Designing a minibinder against a peptidylprolyl isomerase

The site on this eukaryotic peptidylprolyl isomerase poses a mixed chemical problem. It is lined with aromatic and aliphatic side chains, yet charged residues and exposed backbone lie among them, so a binder has to cover greasy surface without leaving polar groups unpaired. All structures and outcomes here are computational predictions, untested by experiment.

The target sequence is: MIMGVTVERISPGDGVTFPQKGDTVTIHYVGTLVDGGKKFDSSRDRGVPFQTEIGTGKVIRGWDEGVPKLSLGEKAKLITTPEFAYGTRGFPPVIPPNAALLFEVELLAINGPPIPRGAVKGPKDPQ

The starting binder, 89 residues long, is: EEEEEEEEEEEEEEEEKEGSPLPQQELRIIAKYLMEKMKEGKEEEAIKSIEKAGFSVAELRQLRRYLRRYPGLGRIRRYLRRLVRAKAQ

The predicted pose of the binder on its target:
Amino acid sequence: MIMGVTVERISPGDGVTFPQKGDTVTIHYVGTLVDGGKKFDSSRDRGVPFQTEIGTGKVIRGWDEGVPKLSLGEKAKLITTPEFAYGTRGFPPVIPPNAALLFEVELLAINGPPIPRGAVKGPKDPQ
Amino acid sequence: EEEEEEEEEEEEEEEEKEGSPLPQQELRIIAKYLMEKMKEGKEEEAIKSIEKAGFSVAELRQLRRYLRRYPGLGRIRRYLRRLVRAKAQ
């Protein structure tokens, strides 16, 4: 794979509603290392979807460029080169240097209701 | 120690306005790893992983701010404060 992200479709979405730059997306995902298939992260294991602004550098580049290619409700695999993920540094106890990653994602919502933050919310959080 | 957390939250809120060097997914991965090591009683291994990763001062500050979400990581957050202070000299 050349530097970038590849989208392998699993289950179609609505085919018409796509995230735009700056939208907030709600996603379930399972992340595995391409090499060896070891799972390193999963929102499904946590039972809480991941919610993030897309297209603005809040997440890895593979998501910023890959997630907008999914329509609402779509399940797909995002396969990223290291440069579009955690690069040469990684976090070696979990993500090796230069690791290509596979994310099985499901696009649950675009600009949907906020996910509750949970018990560790900071005391100075604005209303 | 509660007073230290309040002071640090004020500093970290200001830094969040300027953007984050680490992606949110990576912060979560690091936090989960550190929580697992602390639950296993392996604080030294957790600290070593942070040292070996080679984070910048800005990344360490961001990580410390993010770990506020995890009450069980107070000792790690205090270690990170000291590490940031040492590197910022």
């Amino acid at each position: 794979m050349i530097m970038g992200v590849t989208v392998e479709r699993i289950s179609p979405g609505d085919g018409v509603t796509f995230p735009q730059k700056g939208d907030t997306v709600t996603i379930h995902y399972v992340g595995t290392l391409v090499d060896g298939g070891k799972k390193f992260d999963s929102s499904r294991d946590r039972g809480v979807p991941f919610q993030t602004e897309i297209g603005t550098g809040k997440v890895i580049r593979g998501w910023d460029e890959g997630v907008p290619k999914l329509s609402l409700g779509e399940k797909a695999k995002l396969i990223t080169t290291p440069e579009f993920a955690y690069g040469t540094r990684g976090f070696p106890p979990v993500i090796p240097p230069n690791a290509a990653l596979l994310f099985e994602v499901e696009l649950l919502a675009i600009n949907g209701p906020p996910i509750p933050r949970g018990a560790v919310k900071g005391p100075k959080d604005p209303q | 120690e509660e007073e230290e957390e309040e002071e640090e939250e004020e500093e970290e809120e200001e830094e969040e306005k300027e953007g984050s060097p680490l992606p949110q997914q990576e912060l979560r991965i690091i936090a989960k790893y550190l929580m697992e090591k602390m639950k296993e009683g392996k604080e030294e291994e957790a600290i070593k992983s942070i040292e070996k990763a080679g984070f910048s001062v800005a990344e360490l500050r961001q990580l410390r701010r993010y770990l506020r979400r995890y009450p069980g990581l107070g000792r790690i957050r205090r270690y990170l404060r000291r590490l940031v202070r040492a590197k910022a000299q």

Initially, the binder's second helix and the loop before it supply most of the contacts, reaching target Val59, Ile60, Trp63, Tyr86 and their neighbors. Binder Ala53 and Phe55 meet the target loop carrying Arg89 and Phe91. Every mutation is in the binder, and each variant is built on the best design so far.

1. Judged against the starting design, the variant with Glu9 to Asp, Arg28 to His and Ile29 to Lys has a much looser predicted hold on the target. It cannot be placed reliably. Ile29 had nestled among target Phe40, Asp41, Tyr86, Val94 and Ile95, so burying a charge there is a plausible cause. But Arg28, beside target Arg46, and the noncontacting Glu9 change too.

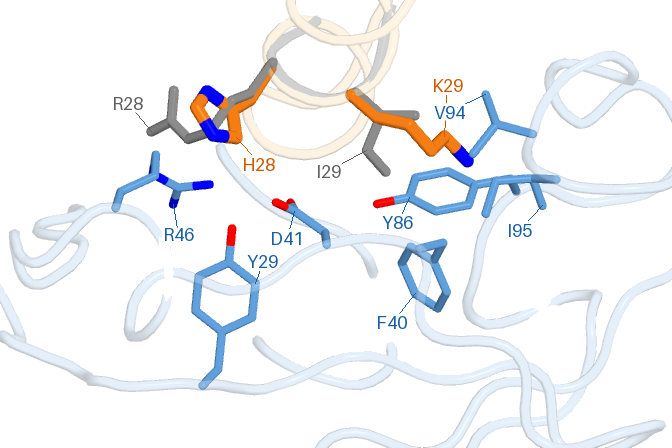
Arg28 to His and Ile29 to Lys, overlaid on the earlier pose near target Phe40, Arg46 and Tyr86, with old side chains gray, new ones orange and target residues blue. The close-ups each come from a single predicted structure, whose polar contacts are dashed; the text follows the consensus of the predictions, so the two can differ.

2. With Glu13 to Asp, Pro23 to Trp and Ile29 to Trp, the binder likely ranks far below the starting design. No dependable pose emerges. Glu13 had no steady contact, but Pro23 lay against target Val59, Ile60 and Tyr86, and Ile29 was already well surrounded. An indole may be too large at either position.

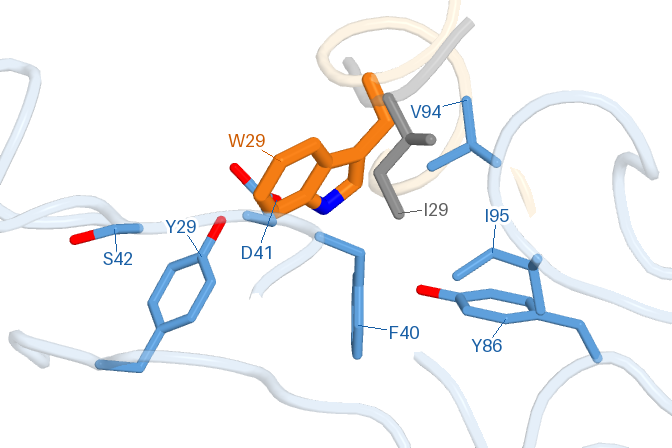
Ile29 to Trp, overlaid on the earlier pose among target Phe40, Tyr86, Val94 and Ile95.

3. Think of Ala53 to Trp as a downgrade to predicted binding. The alanine, in the third helix, rested against target Phe91, whereas the variant's placement is uncertain. I infer that there is room for a methyl group here but little for a bulky ring.

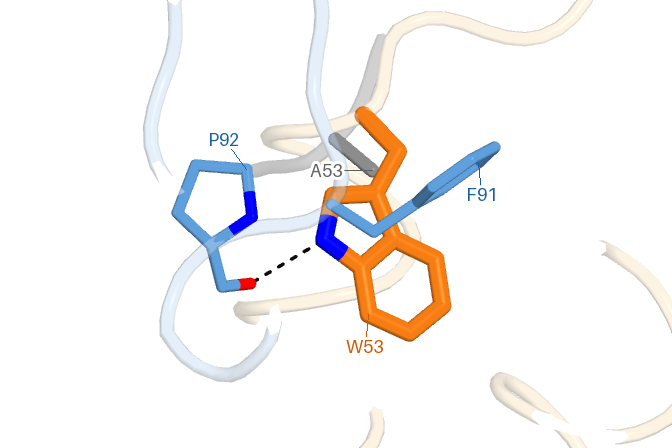
Ala53 to Trp beside target Phe91 and Pro92.

4. The complex with the Phe55 to Leu variant is predicted to be far less tight than the starting one. Phe55 reached from a loop to target Arg89 and Phe91, and with leucine no trustworthy arrangement is found. Being hydrophobic seems insufficient: a flat ring probably suits the neighboring guanidinium and aromatic groups better.

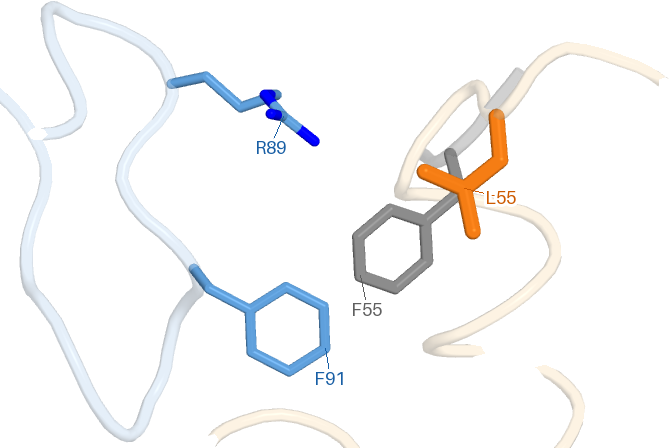
Phe55 to Leu beside target Arg89 and Phe91.

5. Against the starting design, the Glu26 to Leu variant's modelled hold is much firmer. This second-helix position keeps its contact with target Tyr86 but gives up a salt bridge to Arg89. Binder Gln24 gains target Phe50, and Ser49 picks up Phe91 as Ala53 and Phe55 release it. Covering the tyrosine with hydrocarbon is apparently worth more than the ion pair. Leu26 is carried forward.

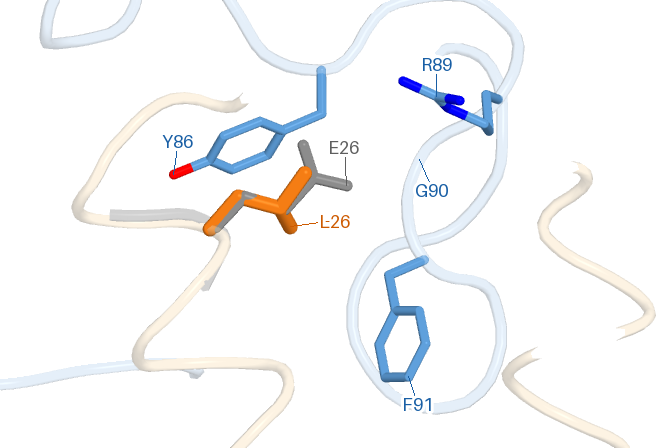
Glu26 to Leu among target Tyr86, Arg89, Gly90 and Phe91.

6. With Gln25 to Tyr, the binder likely falls far below the best design so far. The glutamine touched target Phe50 and Val59 and hydrogen-bonded to the Ile60 backbone. Tyrosine meets Val59, Ile60 and Tyr86 but forfeits that bond, while binder Pro23 loses those same residues. The ring seems to displace its neighbor and abandon a polar anchor.

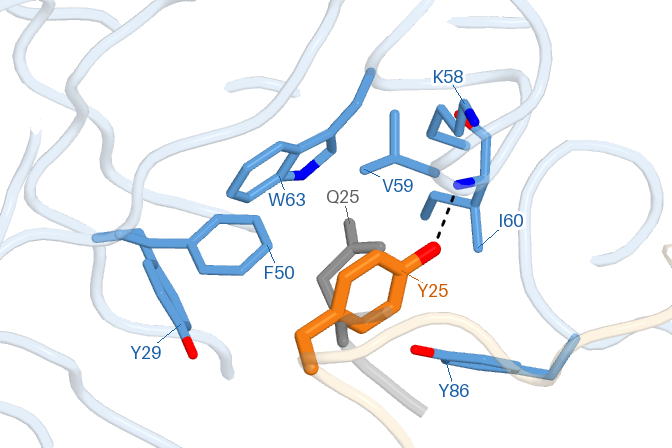
Gln25 to Tyr among target Phe50, Val59, Ile60 and Tyr86.

7. Think of Glu10 to Lys, Gln25 to Asp and Arg65 to Tyr as roughly neutral for predicted binding. Asp25 keeps the hydrogen bond to the target's Ile60 backbone, adds one to Tyr86 and reaches Trp63. Losses elsewhere may offset this: binder Pro23 leaves target Tyr86, and Gln24 leaves Phe50. Positions 10 and 65 make no steady contact, and none of these mutations is kept.

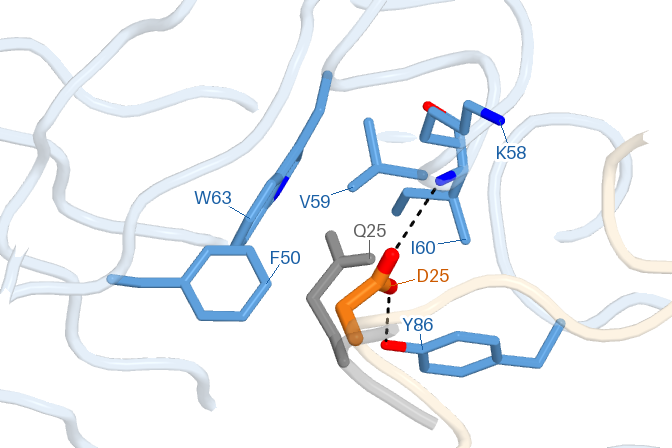
Gln25 to Asp among target Val59, Ile60, Trp63 and Tyr86.

8. The variant carrying Glu5 to Pro, Lys32 to Arg and Ser49 to Thr forms a tighter computed complex than the best design so far. Unlike the lysine, Arg32 forms a salt bridge with target Asp41, although it approaches the like-charged Arg46. Thr49 keeps target Phe91, which binder Leu26, Ala53 and Phe55 now also touch, while Pro5 stays out of the interface. Fuller enclosure of that ring may help, but no single mutation can take credit. All three go forward.

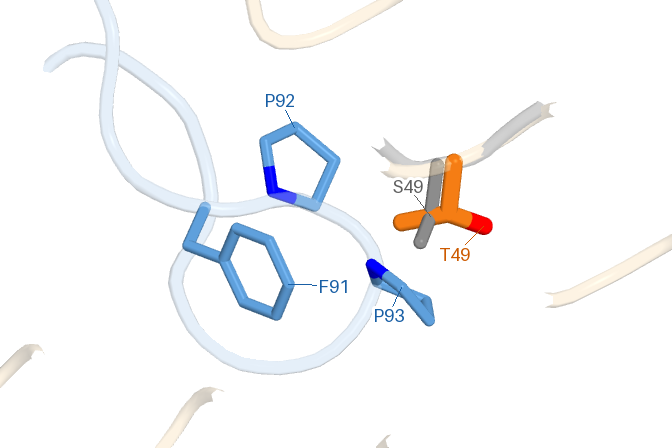
Ser49 to Thr beside target Phe91, Pro92 and Pro93.

9. Compared with the best design so far, the variant with Ile30 to Leu, Arg32 to Lys and Met35 to Ser has a far looser predicted grip. Lys32 loses the bridge to target Asp41, and position 35 makes no steady contact either way. Leu30 still touches target Phe91, but binder Tyr33 and Thr49 no longer do, and Ile29 leaves Tyr86. A new hydrogen bond from the Ala53 backbone to target Arg89 apparently cannot compensate.

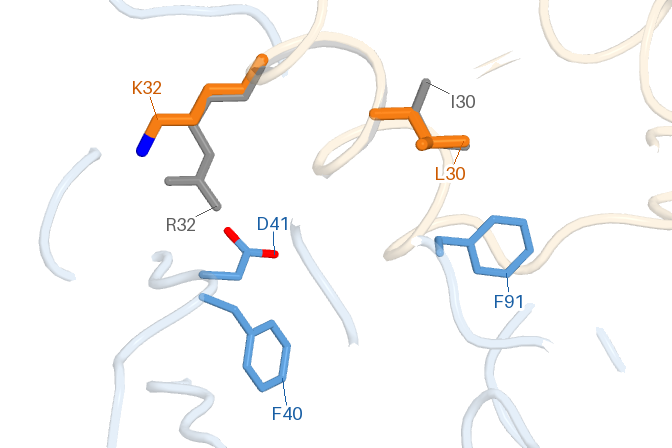
Arg32 to Lys and Ile30 to Leu near target Phe40, Asp41 and Phe91.

10. With Leu26 to Gln, Arg68 to Gln and Arg69 to Tyr, the binder is expected to rank below the best design so far. Gln26 keeps target Tyr86 and hydrogen-bonds to the Gly90 backbone, but loses Phe91. Position 69 trades an approach to the like-charged target Arg117 for a glancing brush with Pro123, Lys124 and Asp125, and position 68 makes no steady contact. The result fits a nonpolar preference at 26 without isolating it.

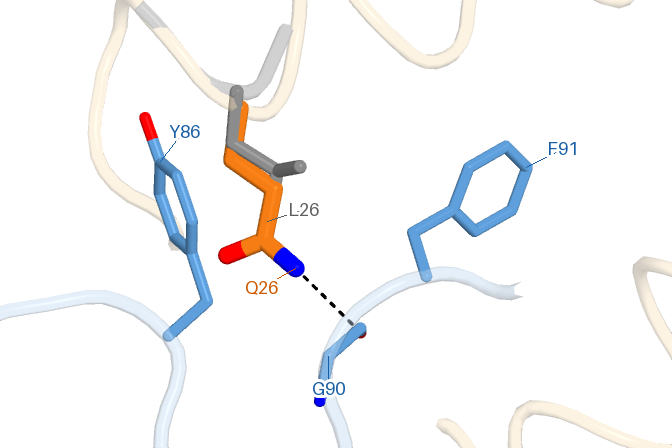
Leu26 to Gln among target Tyr86, Gly90 and Phe91.

11. Think of Pro23 to Ser, Gln25 to Asp and Arg28 to Pro as an upgrade to modelled binding. Asp25 hydrogen-bonds to the target's Ile60 backbone and to Tyr86, while Ser23 retains only Val59. Pro28 touches target Arg46 without bringing a positive charge, and binder Arg32 also moves clear of it. The Ala53 backbone bonds to target Arg89. Since Asp25 brought no net gain in variant 7, it may need these partners, or relief of repulsion may matter more. All three are kept.

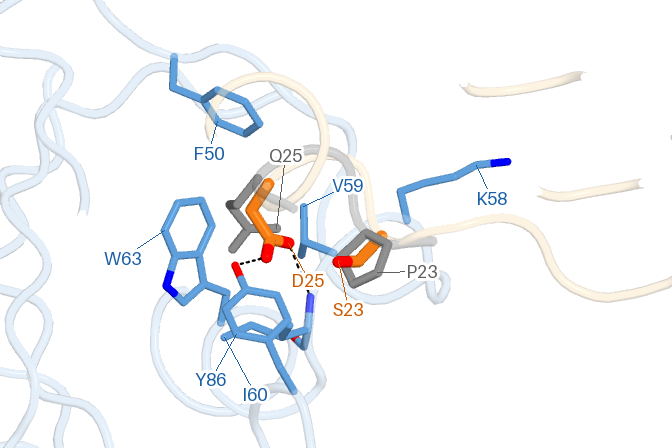
Gln25 to Asp and Pro23 to Ser near target Val59, Ile60, Trp63 and Tyr86.

12. The complex with Ser23 to Tyr, Asp25 to Met and Arg32 to Val is predicted to be much less tight than that of the best design so far. Tyr23 spreads across target Lys58, Val59, Ile60 and Tyr86, and Met25 extends to Phe50 and Phe103. However, the aspartate's hydrogen bonds disappear, as does the contact that Arg32 now makes with target Pro123. Extra nonpolar contact seems a poor replacement.

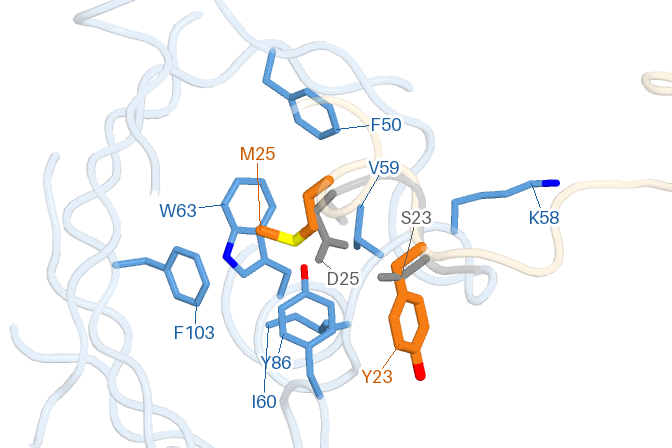
Asp25 to Met and Ser23 to Tyr near target Val59, Ile60, Tyr86 and Phe103.

13. Set against the best design so far, the Glu59 to Arg variant has a much looser computed hold. In the fourth helix, Glu59 had formed a salt bridge with target Arg89, and the variant has no well-defined pose. Reversing the charge presumably turns attraction into repulsion.

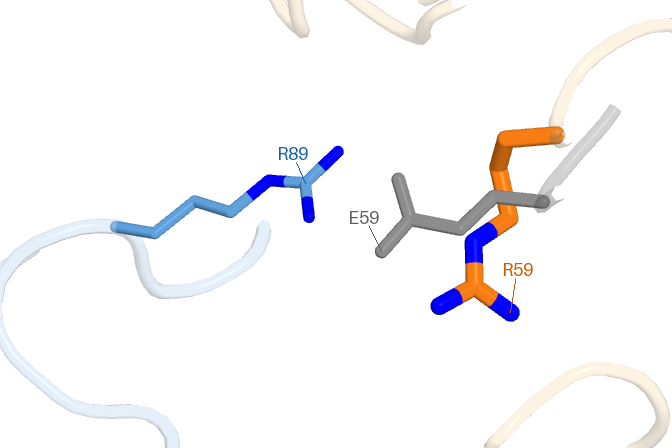
Glu59 to Arg, overlaid on the earlier pose beside target Arg89.

14. With Arg65 to Tyr alone, the binder likely ranks alongside the best design so far. Neither side chain at this fourth-helix position steadily touches the target. Binder Phe55 slips off target Arg89 without evident cost, and the mutation is not kept.

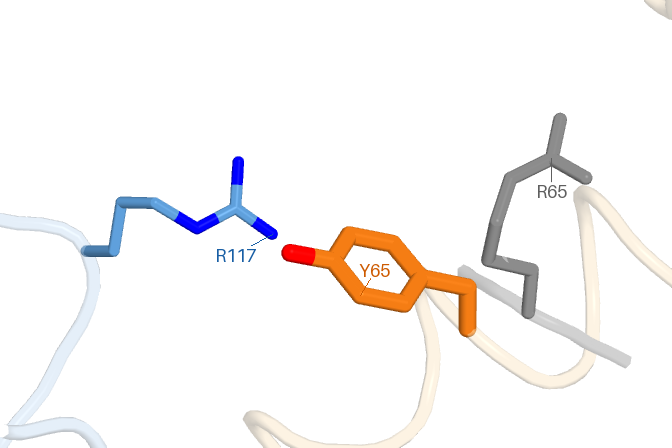
Arg65 to Tyr, shown with target Arg117.

15. Think of Ile29 to Val as about neutral for predicted binding. Valine keeps target Phe40, Asp41 and Val94 and loses Tyr86. That contact appears dispensable when the side chain remains branched and nonpolar, but with nothing gained, Ile29 stays.

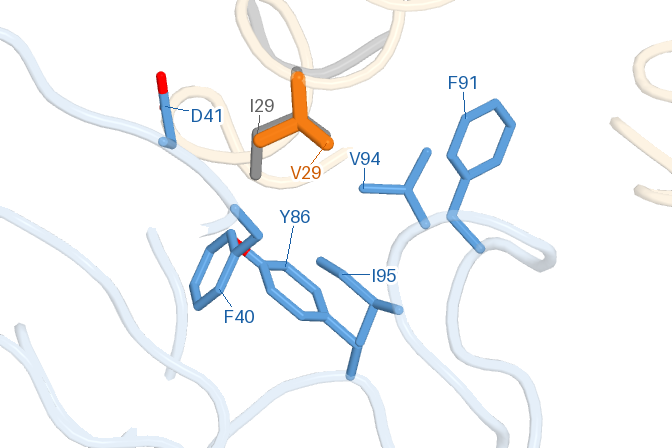
Ile29 to Val among target Phe40, Asp41, Tyr86 and Val94.

16. The variant combining Glu4 to Asn, Ile29 to Val and Gly72 to Glu is expected to bind about as tightly as the best design so far. Val29 again gives up only target Tyr86, and loop positions 4 and 72 have no steady partner before or after. Nothing is carried forward.

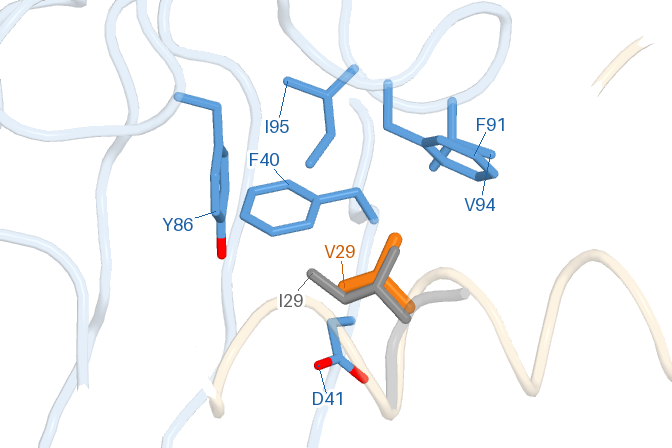
Ile29 to Val near target Phe40, Tyr86, Val94 and Ile95.

17. Judged against the best design so far, the variant with Ile30 to Leu, Glu36 to Met and Ala53 to Leu has a far looser predicted hold. Its position on the target is unresolved. Glu36 had no steady contact, but Ile30 and Ala53 both bordered target Phe91, and the Ala53 backbone bonded to Arg89. Crowding at 53 would echo variant 3, although Leu30 also appeared in variant 9 and may share the blame.

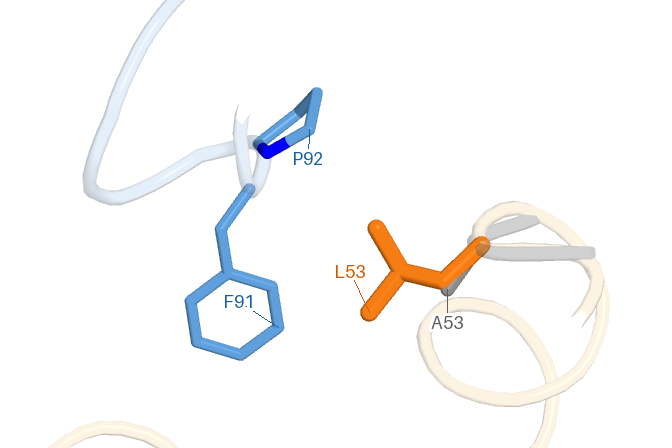
Ala53 to Leu beside target Phe91 and Pro92.

18. With Arg32 to Thr, Tyr33 to Pro and Glu36 to Ser, the binder likely ranks far below the best design so far. No convincing complex forms in the prediction. Arg32 had touched target Pro123, and Tyr33 covered Phe91, Pro93 and Val94, while Glu36 had no steady partner. Proline removes the aromatic ring and may kink the second helix, making it my main suspect.

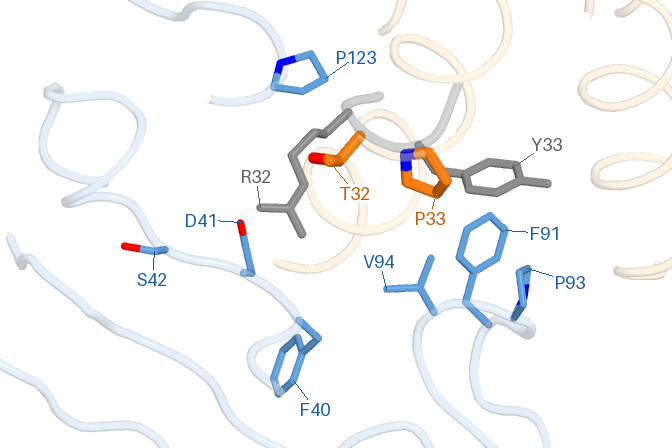
Tyr33 to Pro and Arg32 to Thr, overlaid on the earlier pose near target Phe91, Pro93, Val94 and Pro123.

The best design overall is variant 11, which has a confidently modelled interface and is predicted to bind far better than the start. It carries Glu5 to Pro, Pro23 to Ser, Gln25 to Asp, Glu26 to Leu, Arg28 to Pro, Lys32 to Arg and Ser49 to Thr.

Its sequence is: EEEEPEEEEEEEEEEEKEGSPLSQDLLPIIARYLMEKMKEGKEEEAIKTIEKAGFSVAELRQLRRYLRRYPGLGRIRRYLRRLVRAKAQ

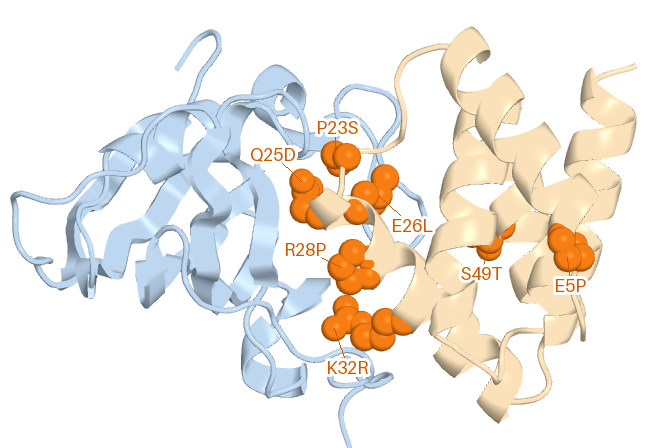
The final complex, with the target pale blue, the binder pale orange and side chains that differ from the start as orange spheres.

The predictions favor a binder that surrounds target Phe91 with closely fitting side chains. Leucine at binder position 26, between target Tyr86 and Phe91, is the clearest single gain. Around it belong isoleucine at 30, threonine at 49, a small residue at 53, and aromatic rings at 33 and 55. Position 29 suits isoleucine or valine against target Phe40 and Val94.

They also favor specific polar partners: a hydrogen-bond acceptor such as aspartate at binder position 25 for the target's Ile60 backbone and Tyr86, and an acid at 59 for target Arg89. A small residue at 23, an uncharged one at 28 and arginine at 32 have support only from combined mutations. The changes to avoid are bulk at 23, 29 or 53, loss of hydrogen bonding at 25, loss of the ring at 33 or 55, and positive charge at 29 or 59.